Engineer: The target is an HTH domain-containing protein from Bacteroidota: MTTDIFDRIRRIDLLIRMKGTGTAAELAERLGISRAQVYEYINLMKGLGAPIKYCKYRQSYFYNEEGKFYTCFIHKDAAVLEIPQLHD

The starting nanobody is: QVQLQESGGGLVQAGGSLRLSCAASGGTVSTYDMGWFRQAPGKEREFVAASLSGDGSAYYADSVRGRFTISRDNAKNTVYLEMNSLKPEDTAVYYCAAVDSDGGTLSDPDDYDFWGQGTQVTVSS

Predicted structure:
Amino acid sequence: MTTDIFDRIRRIDLLIRMKGTGTAAELAERLGISRAQVYEYINLMKGLGAPIKYCKYRQSYFYNEEGKFYTCFIHKDAAVLEIPQLHD
Amino acid sequence: QVQLQESGGGLVQAGGSLRLSCAASGGTVSTYDMGWFRQAPGKEREFVAASLSGDGSAYYADSVRGRFTISRDNAKNTVYLEMNSLKPEDTAVYYCAAVDSDGGTLSDPDDYDFWGQGTQVTVSS
């Protein structure tokens, strides 16, 4: 159950980076979840710092700044590092 | 297109309660995602609460969760914001907003197409 949340976030992150989510309703259908759950995931990801915007013209969510979402444990001494994917 | 008019603002002491109303005309609220935003002097407009069309799921900013409740009355074509346990930092002009798109993030004012004129809420200490 909790692992399903992380798997959803990873899938949503990939689709956002590809600019291929569709509308909230289309993303919900693709993921097999409700439109309300899509907004819950989007707001969770935004609360964790993801710069998610929605483009009505392209009908897709996208990141307003380059980056990607990670779910990982960060050791105490690594707290000065901002984003793990800076090496991409 | 839909027009929105907020009411119910006023002066209240800290710890008090208010209920804001957003009456719609020229459109039916049940078909829109509805949001409440607020703007304090010198600050940017910030998200307060949203209610989805369809199932009516509600979303809240962390600063108001547990204190504010968004609701709808389709018979009156009206959306409400019930505000409890008010604090001086809740002082702002409160705006009602609507969008008929099922995109966006609900918390971004740029996603909303229709706006009311706002109602002032002042919470004294």
């Amino acid at each position: 159950m909790t692992t399903d949340i992380f798997d959803r976030i990873r899938r949503i992150d990939l689709l956002i980076r590809m600019k291929g989510t569709g509308t909230a309703a289309e993303l919900a259908e693709r993921l097999g979840i409700s439109r309300a759950q899509v907004y819950e995931y989007i707001n969770l990801m935004k609360g964790l710092g993801a710069p998610i915007k929605y483009c009505k013209y392209r009908q897709s969510y996208f990141y307003n700044e380059e980056g990607k979402f990670y779910t990982c444990f960060i050791h105490k001494d690594a707290a000065v590092l901002e984003i793990p994917q800076l090496h991409d | 297109q839909v027009q929105l008019q907020e009411s119910g603002g006023g002066l209240v002491q800290a710890g008090g309660s208010l209920r804001l109303s957003c009456a719609a005309s020229g459109g039916t609220v049940s078909t829109y995602d509805m949001g409440w935003f607020r703007q304090a002097p010198g600050k940017e407009r910030e998200f307060v609460a949203a209610s989805l069309s369809g199932d009516g799921s509600a979303y809240y900013a962390d600063s108001v969760r547990g204190r504010f409740t968004i609701s709808r009355d389709n018979a009156k074509n009206t959306v409400y914001l019930e505000m409890n346990s008010l604090k001086p930092e809740d002082t702002a002009v409160y705006y009602c907003a609507a969008v008929d798109s099922d995109g966006g993030t609900l918390s971004d004012p740029d996603d909303y197409d229709f706006w009311g004129q706002g109602t002032q809420v002042t919470v004294s200490s």

How does it sit?

Analyst: All structures and binding outcomes here are computational estimates, not measurements. Numbering runs sequentially along each chain. The binder's CDR1 and CDR2 meet a target helix around Arg35, Ala36, Tyr39 and Glu40. CDR3 reaches from the target's Ala24 across Tyr39 and Lys46 to Lys53, Lys56 and Tyr61.

Engineer: What does Gly104→Leu do? That CDR3 glycine's backbone hydrogen-bonds to the target's Tyr61.

Analyst: Predicted binding is weaker, and the mutant has no reliable placement. Leucine may fit this part of the loop poorly.

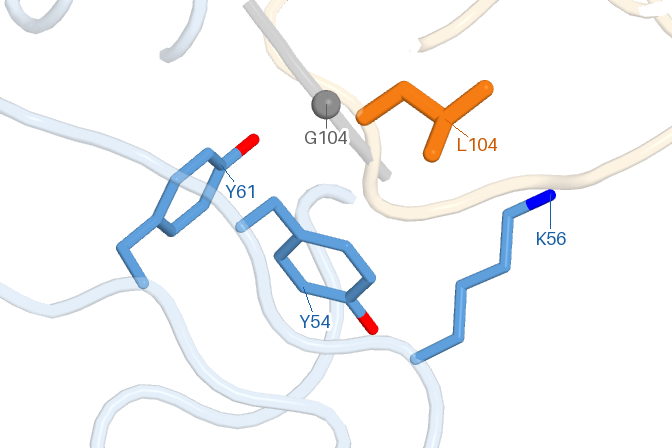
Gly104→Leu near target Tyr54, Lys56 and Tyr61, with the old side chain gray, the new one orange and target residues blue. Throughout, dashed lines are the polar contacts of just the one model drawn; the text goes by what most predictions agree on, which may be fewer bonds.

Engineer: And Asp33→Asn, where the CDR1 aspartate forms a salt bridge with the target's Arg35?

Analyst: It is predicted to boost binding, so it enters the working design. Asn33 trades the salt bridge for a hydrogen bond to the target's Tyr39. An amide can both donate and accept hydrogen bonds, which may suit this spot better than a charge.

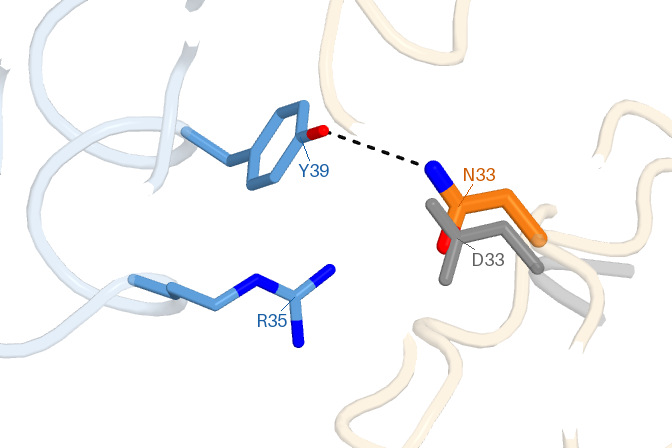
Asp33→Asn beside target Arg35 and Tyr39.

Engineer: Take Leu52→Met + Asp113→Ser. Leu52 rests against the target's Arg35, Ala36 and Tyr39, and Asp113 pairs with its Lys56.

Analyst: Predicted affinity decreases. Met52 keeps the same neighbors, but Ser113 has no lasting partner, and the binder's Gly103 loses its backbone bond to Tyr39. The missing charge pair may contribute, though neither mutation is isolated.

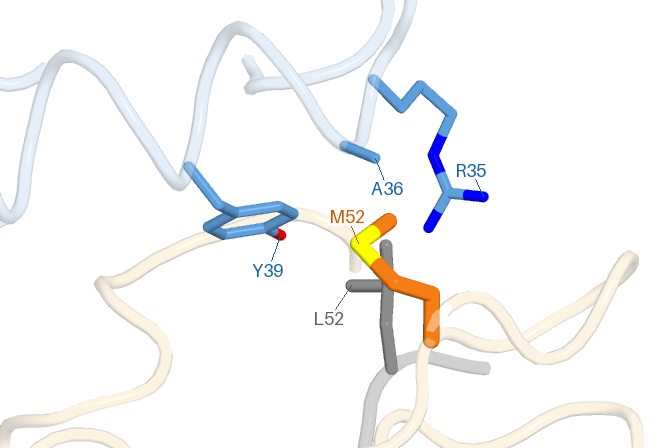
Leu52→Met with target Arg35, Ala36 and Tyr39.

Engineer: What about Asn33→Lys + Gly104→Phe, at the positions bonded to the target's Tyr39 and Tyr61?

Analyst: Predicted binding is much weaker, with no dependable model of the complex. Lysine could be repelled by the target's Arg35, and phenylalanine could crowd the loop.

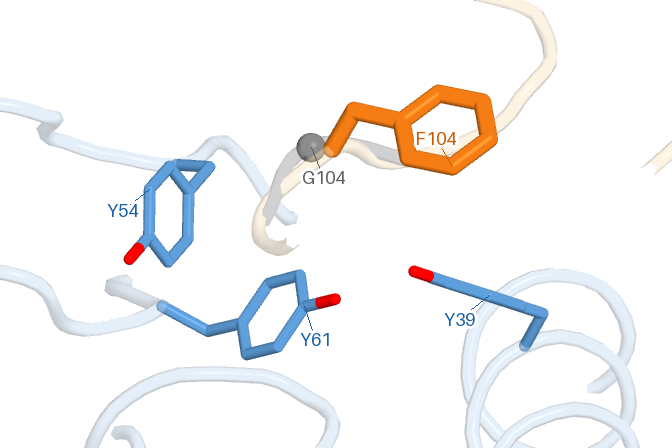
Gly104→Phe among target Tyr39, Tyr54 and Tyr61.

Engineer: Consider Asp102→Pro + Asp110→Arg. Asp102 bonds to the backbone of target Ala24 and Ala25 and pairs with Arg35, while Asp110 pairs with target Lys53.

Analyst: These are predicted to impair binding severely, and the binder's position becomes uncertain. Proline lacks both a carboxylate and a backbone NH, while arginine puts like charges together. Either could be responsible.

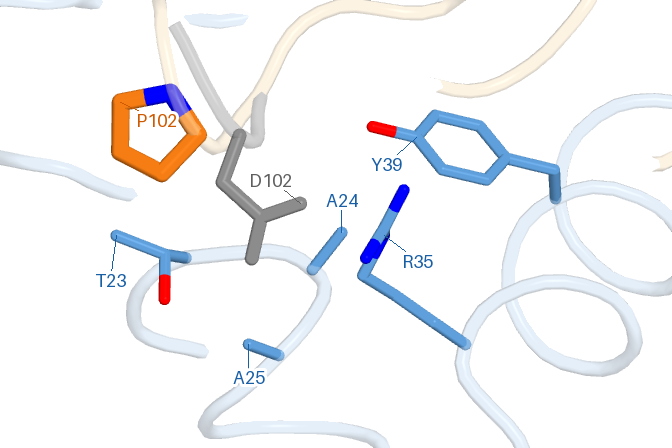
Asp102→Pro near target Thr23, Ala24, Ala25, Arg35 and Tyr39.

Engineer: How does Thr105→Ile fare? The threonine touches the target's Ile42 and hydrogen-bonds to its Asn43 and Lys46.

Analyst: Predicted binding is essentially unchanged, so the working design keeps threonine. Ile105 lies against target Lys46, Ile52 and Tyr61. The binder's Asp102 gains bonds to Thr23 and Ala24, while its Ser107 loses those to Asn43 and Lys46. The gains and losses appear to cancel.

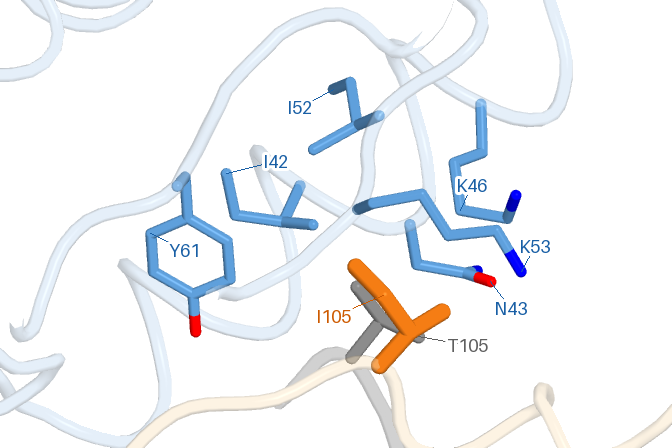
Thr105→Ile with target Ile42, Asn43, Lys46, Ile52, Lys53 and Tyr61.

Engineer: What of Gly104→Arg + Ser107→Asp + Asp108→Pro? In order, the old residues bond to target Tyr61, to Asn43 and Lys46, and to Lys53.

Analyst: Predicted affinity drops sharply, and no clear binding arrangement emerges. Arginine adds positive charge near the target's Lys56, while proline removes a salt bridge and constrains the backbone. Their effects cannot be separated.

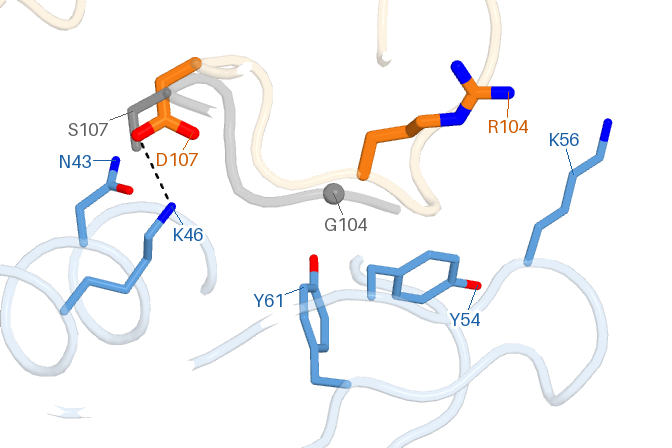
Gly104→Arg + Ser107→Asp near target Asn43, Lys46, Tyr54, Lys56 and Tyr61.

Engineer: Then Gly103→Phe + Asp110→Gln, replacing a glycine whose backbone bonds to target Tyr39 and an aspartate paired with Lys53?

Analyst: The pair is predicted to diminish binding. Phe103 meets target Thr23 and Tyr54, and the binder's Ser101 gains backbone bonds to Arg35 and Tyr39. However, Gln110 has no stable contact and Asp102 lets go of target Ala25. The new contacts apparently fail to cover the losses.

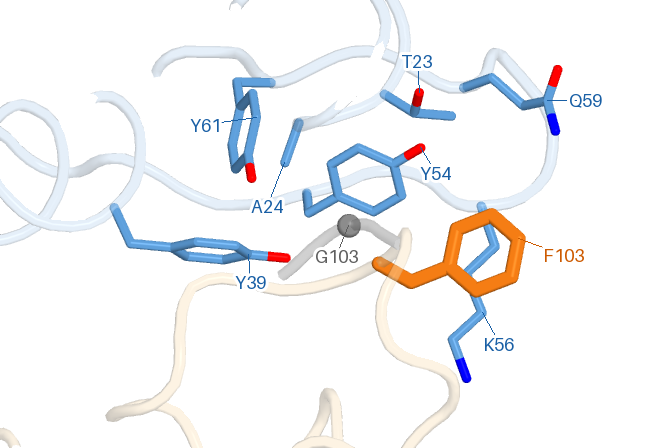
Gly103→Phe near target Thr23, Ala24, Tyr39, Tyr54 and Tyr61.

Engineer: What happens with Leu52→Phe + Asp111→Lys? Leu52 leans on target Arg35, Ala36 and Tyr39, whereas Asp111 only grazes Tyr54 and Lys56.

Analyst: Predicted binding is greatly reduced, without a trustworthy bound structure. The ring may be too large against the helix, or the added lysine may repel the target's Lys56.

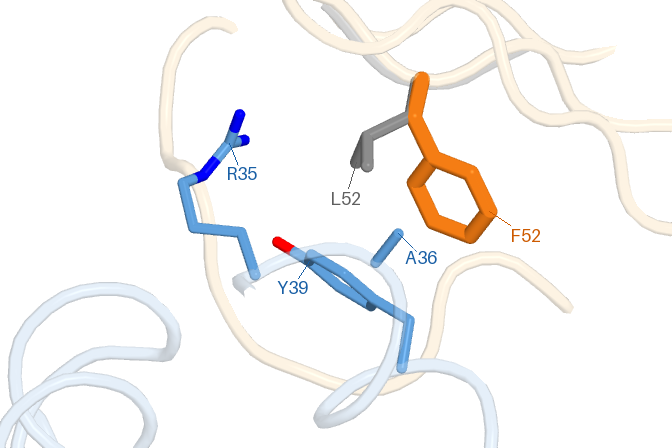
Leu52→Phe, overlaid on the earlier design's pose, with target Arg35, Ala36 and Tyr39.

Engineer: And Tyr59→Arg + Asp113→Ile? Tyr59 bonds to the backbone of target Ala36 and contacts Tyr39 and Glu40, and Asp113 pairs with Lys56.

Analyst: Predicted affinity decreases steeply, leaving the docking unresolved. Giving up an aromatic surface and a salt bridge together may be too costly, even with the target's Glu40 near the arginine.

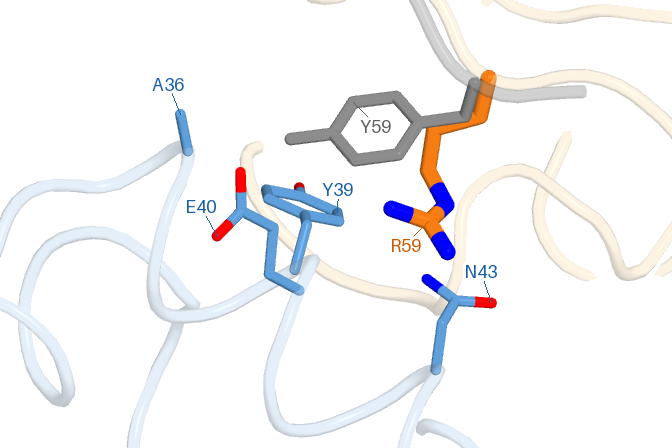
Tyr59→Arg beside target Ala36, Tyr39, Glu40 and Asn43.

Engineer: How about Tyr59→Phe + Ser101→Ile + Thr105→Ile? Tyr59 has those same helix contacts, Ser101 just brushes target Lys56, and Thr105 meets Ile42, Asn43 and Lys46.

Analyst: Predicted binding is stronger, and all three join the working design. Phe59 loses the hydroxyl's bond but stays against target Tyr39 and Glu40. Ile101 covers Tyr54 and Lys56, and Ile105 meets Lys46, Ile52 and Tyr61. The binder's Asp102 gains a bond to Thr23, while Ser107 loses its bonds and Leu52 leaves Arg35. Added nonpolar contact plausibly helps. Since Thr105→Ile alone was neutral, the gain probably needs at least one of the others.

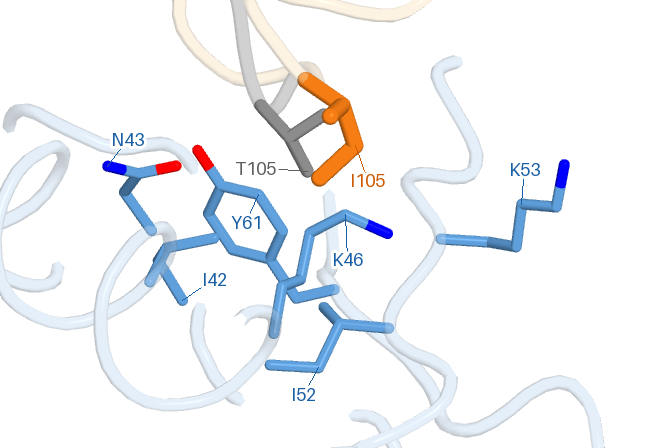
Thr105→Ile amid target Ile42, Asn43, Lys46, Ile52, Lys53 and Tyr61.

Engineer: What follows from Val99→Ser + Gly104→Ile? Val99 has no regular target contact, and Gly104 still bonds to target Tyr61.

Analyst: Together they are predicted to improve binding, and both are carried forward. Ser99 stays clear of the target, and Ile104 only skims its Tyr39, Tyr54 and Tyr61. Elsewhere, the binder's Asn33 gains a bond to Arg35, and Asp102 gains contacts with Arg35 and Tyr39 while lying less closely against Ala25. The benefit may be indirect, through loop shape. Contacts don't explain why this pair helps when leucine at 104 did not.

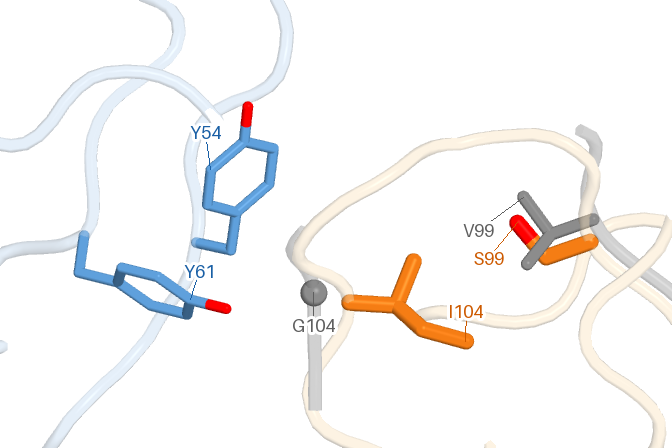
Gly104→Ile + Val99→Ser with target Tyr54 and Tyr61.

Engineer: Take Ser53→Arg + Gly103→Thr + Ile104→Tyr. Ser53 hydrogen-bonds to target Arg35, Gly103's backbone bonds to Tyr39 and Tyr61, and Ile104 makes only glancing contact.

Analyst: Predicted binding is far weaker, and the complex cannot be modelled convincingly. Arg53 would face the target's own arginine, and the two larger CDR3 residues could distort the loop.

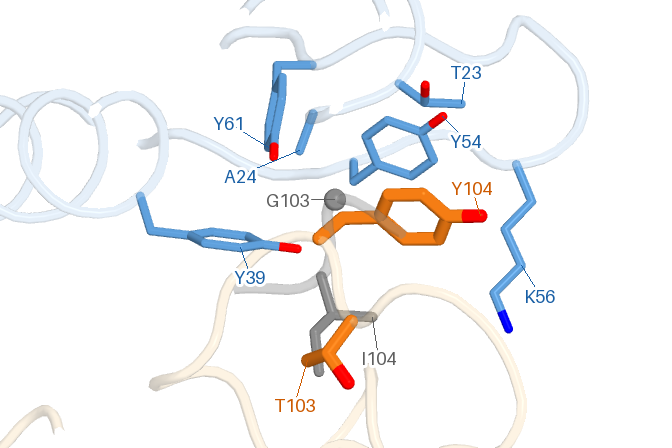
Ile104→Tyr + Gly103→Thr near target Thr23, Ala24, Tyr39, Tyr54 and Tyr61.

Engineer: What does Asp102→Asn do? The aspartate now pairs with target Arg35 and bonds to Thr23, Ala24, Ala25, Tyr39 and Tyr54.

Analyst: This mutation is predicted to diminish binding sharply. Asn102 retains Thr23, Ala25 and Tyr54 as partners but loses Ala24, Tyr39 and the salt bridge. The binder's Asn33 also loses its bond to Arg35. The two side chains are similar in size, so the carboxylate itself seems to organize this network.

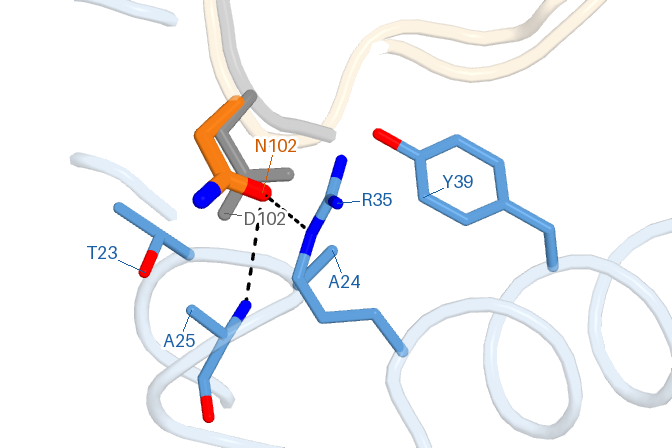
Asp102→Asn with target Thr23, Ala24, Ala25, Arg35 and Tyr39.

Engineer: And Leu52→Glu + Ser107→Met + Asp108→Ser? Leu52 sits on target Ala36 and Tyr39, Ser107 hardly reaches Lys46, and Asp108 pairs with Lys53.

Analyst: Predicted affinity falls a long way, with no well-defined orientation. Burying glutamate against a nonpolar patch may be costly, as may losing the salt bridge.

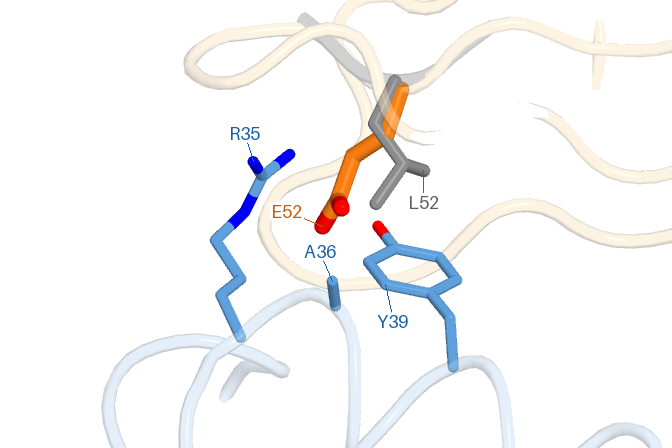
Leu52→Glu, overlaid on the earlier design's pose, beside target Arg35, Ala36 and Tyr39.

Engineer: What about Gly103→Phe + Leu106→Trp? Both old residues meet target Tyr39, and the glycine also bonds to Tyr61.

Analyst: They are predicted to impair binding heavily, and the fit is too uncertain to show contacts. Two large aromatic side chains may overcrowd the space around Tyr39.

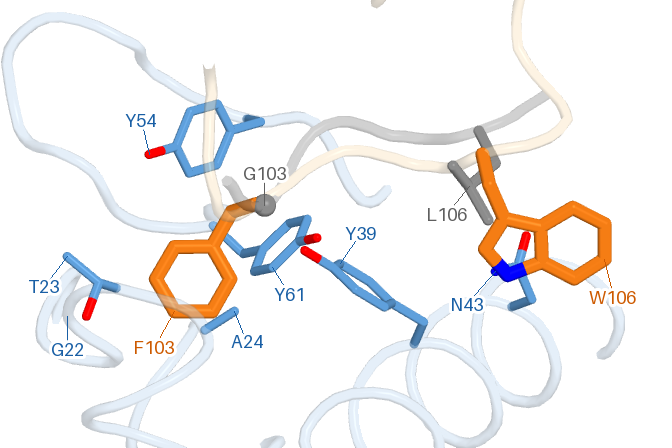
Gly103→Phe + Leu106→Trp near target Thr23, Tyr39, Asn43, Tyr54 and Tyr61.

Engineer: Consider Ile101→Met + Ile105→Glu. Ile101 lies over target Tyr54 and Lys56, and Ile105 against Lys46, Ile52, Lys53 and Tyr61.

Analyst: Predicted binding is substantially reduced. Glu105 forms a salt bridge with Lys46 but leaves Ile52 and Tyr61, and Met101 leaves Tyr54. Despite some new bonds nearby, the binder's Asp102 loses target Ala24 and Asn33 loses Arg35. The new charge pair apparently cannot replace the nonpolar contacts.

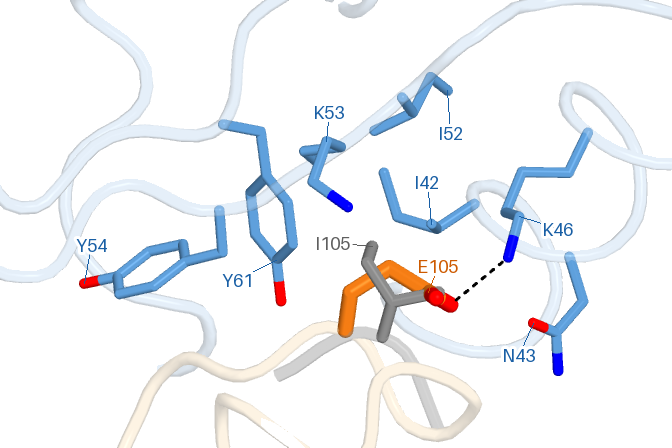
Ile105→Glu among target Lys46, Ile52, Lys53, Tyr54 and Tyr61.

Engineer: Which design is best overall?

Analyst: The one carrying Asp33→Asn + Tyr59→Phe + Val99→Ser + Ser101→Ile + Gly104→Ile + Thr105→Ile. Its interface is modelled with confidence, and predicted binding is far stronger than at the start. Its sequence is: QVQLQESGGGLVQAGGSLRLSCAASGGTVSTYNMGWFRQAPGKEREFVAASLSGDGSAFYADSVRGRFTISRDNAKNTVYLEMNSLKPEDTAVYYCAASDIDGIILSDPDDYDFWGQGTQVTVSS

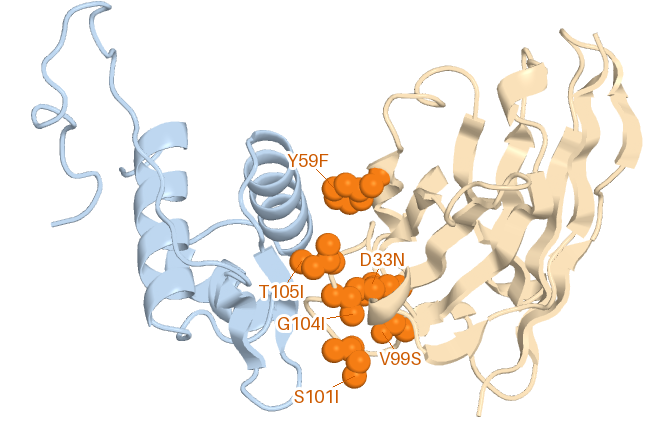
The final complex, with the target pale blue, the binder pale orange and side chains that differ from the start as orange spheres.

Engineer: So what does this target want from a binder?

Analyst: The predictions favor a polar network around the target's Arg35 and Tyr39, built from binder Asp102, a neutral Asn33, Ser53 and the backbone of Gly103. The clearest evidence, from single mutations, is for a carboxylate at 102 and an amide at 33.

Around that network they favor nonpolar side chains: binder Leu52, Phe59 and Leu106 against the Tyr39 helix, Ile101 over target Tyr54 and Lys56, and Ile105 by Ile52 and Tyr61. Binder Asp108 supplies a partner for target Lys53, and Ile104 is favored in combination with Ser99.

They disfavor neutralizing Asp102 and, on evidence from combined mutations, adding positive charge to this basic surface, removing CDR3's salt bridges, putting glutamate at 52 or 105, and placing aromatic rings at 103 or 104.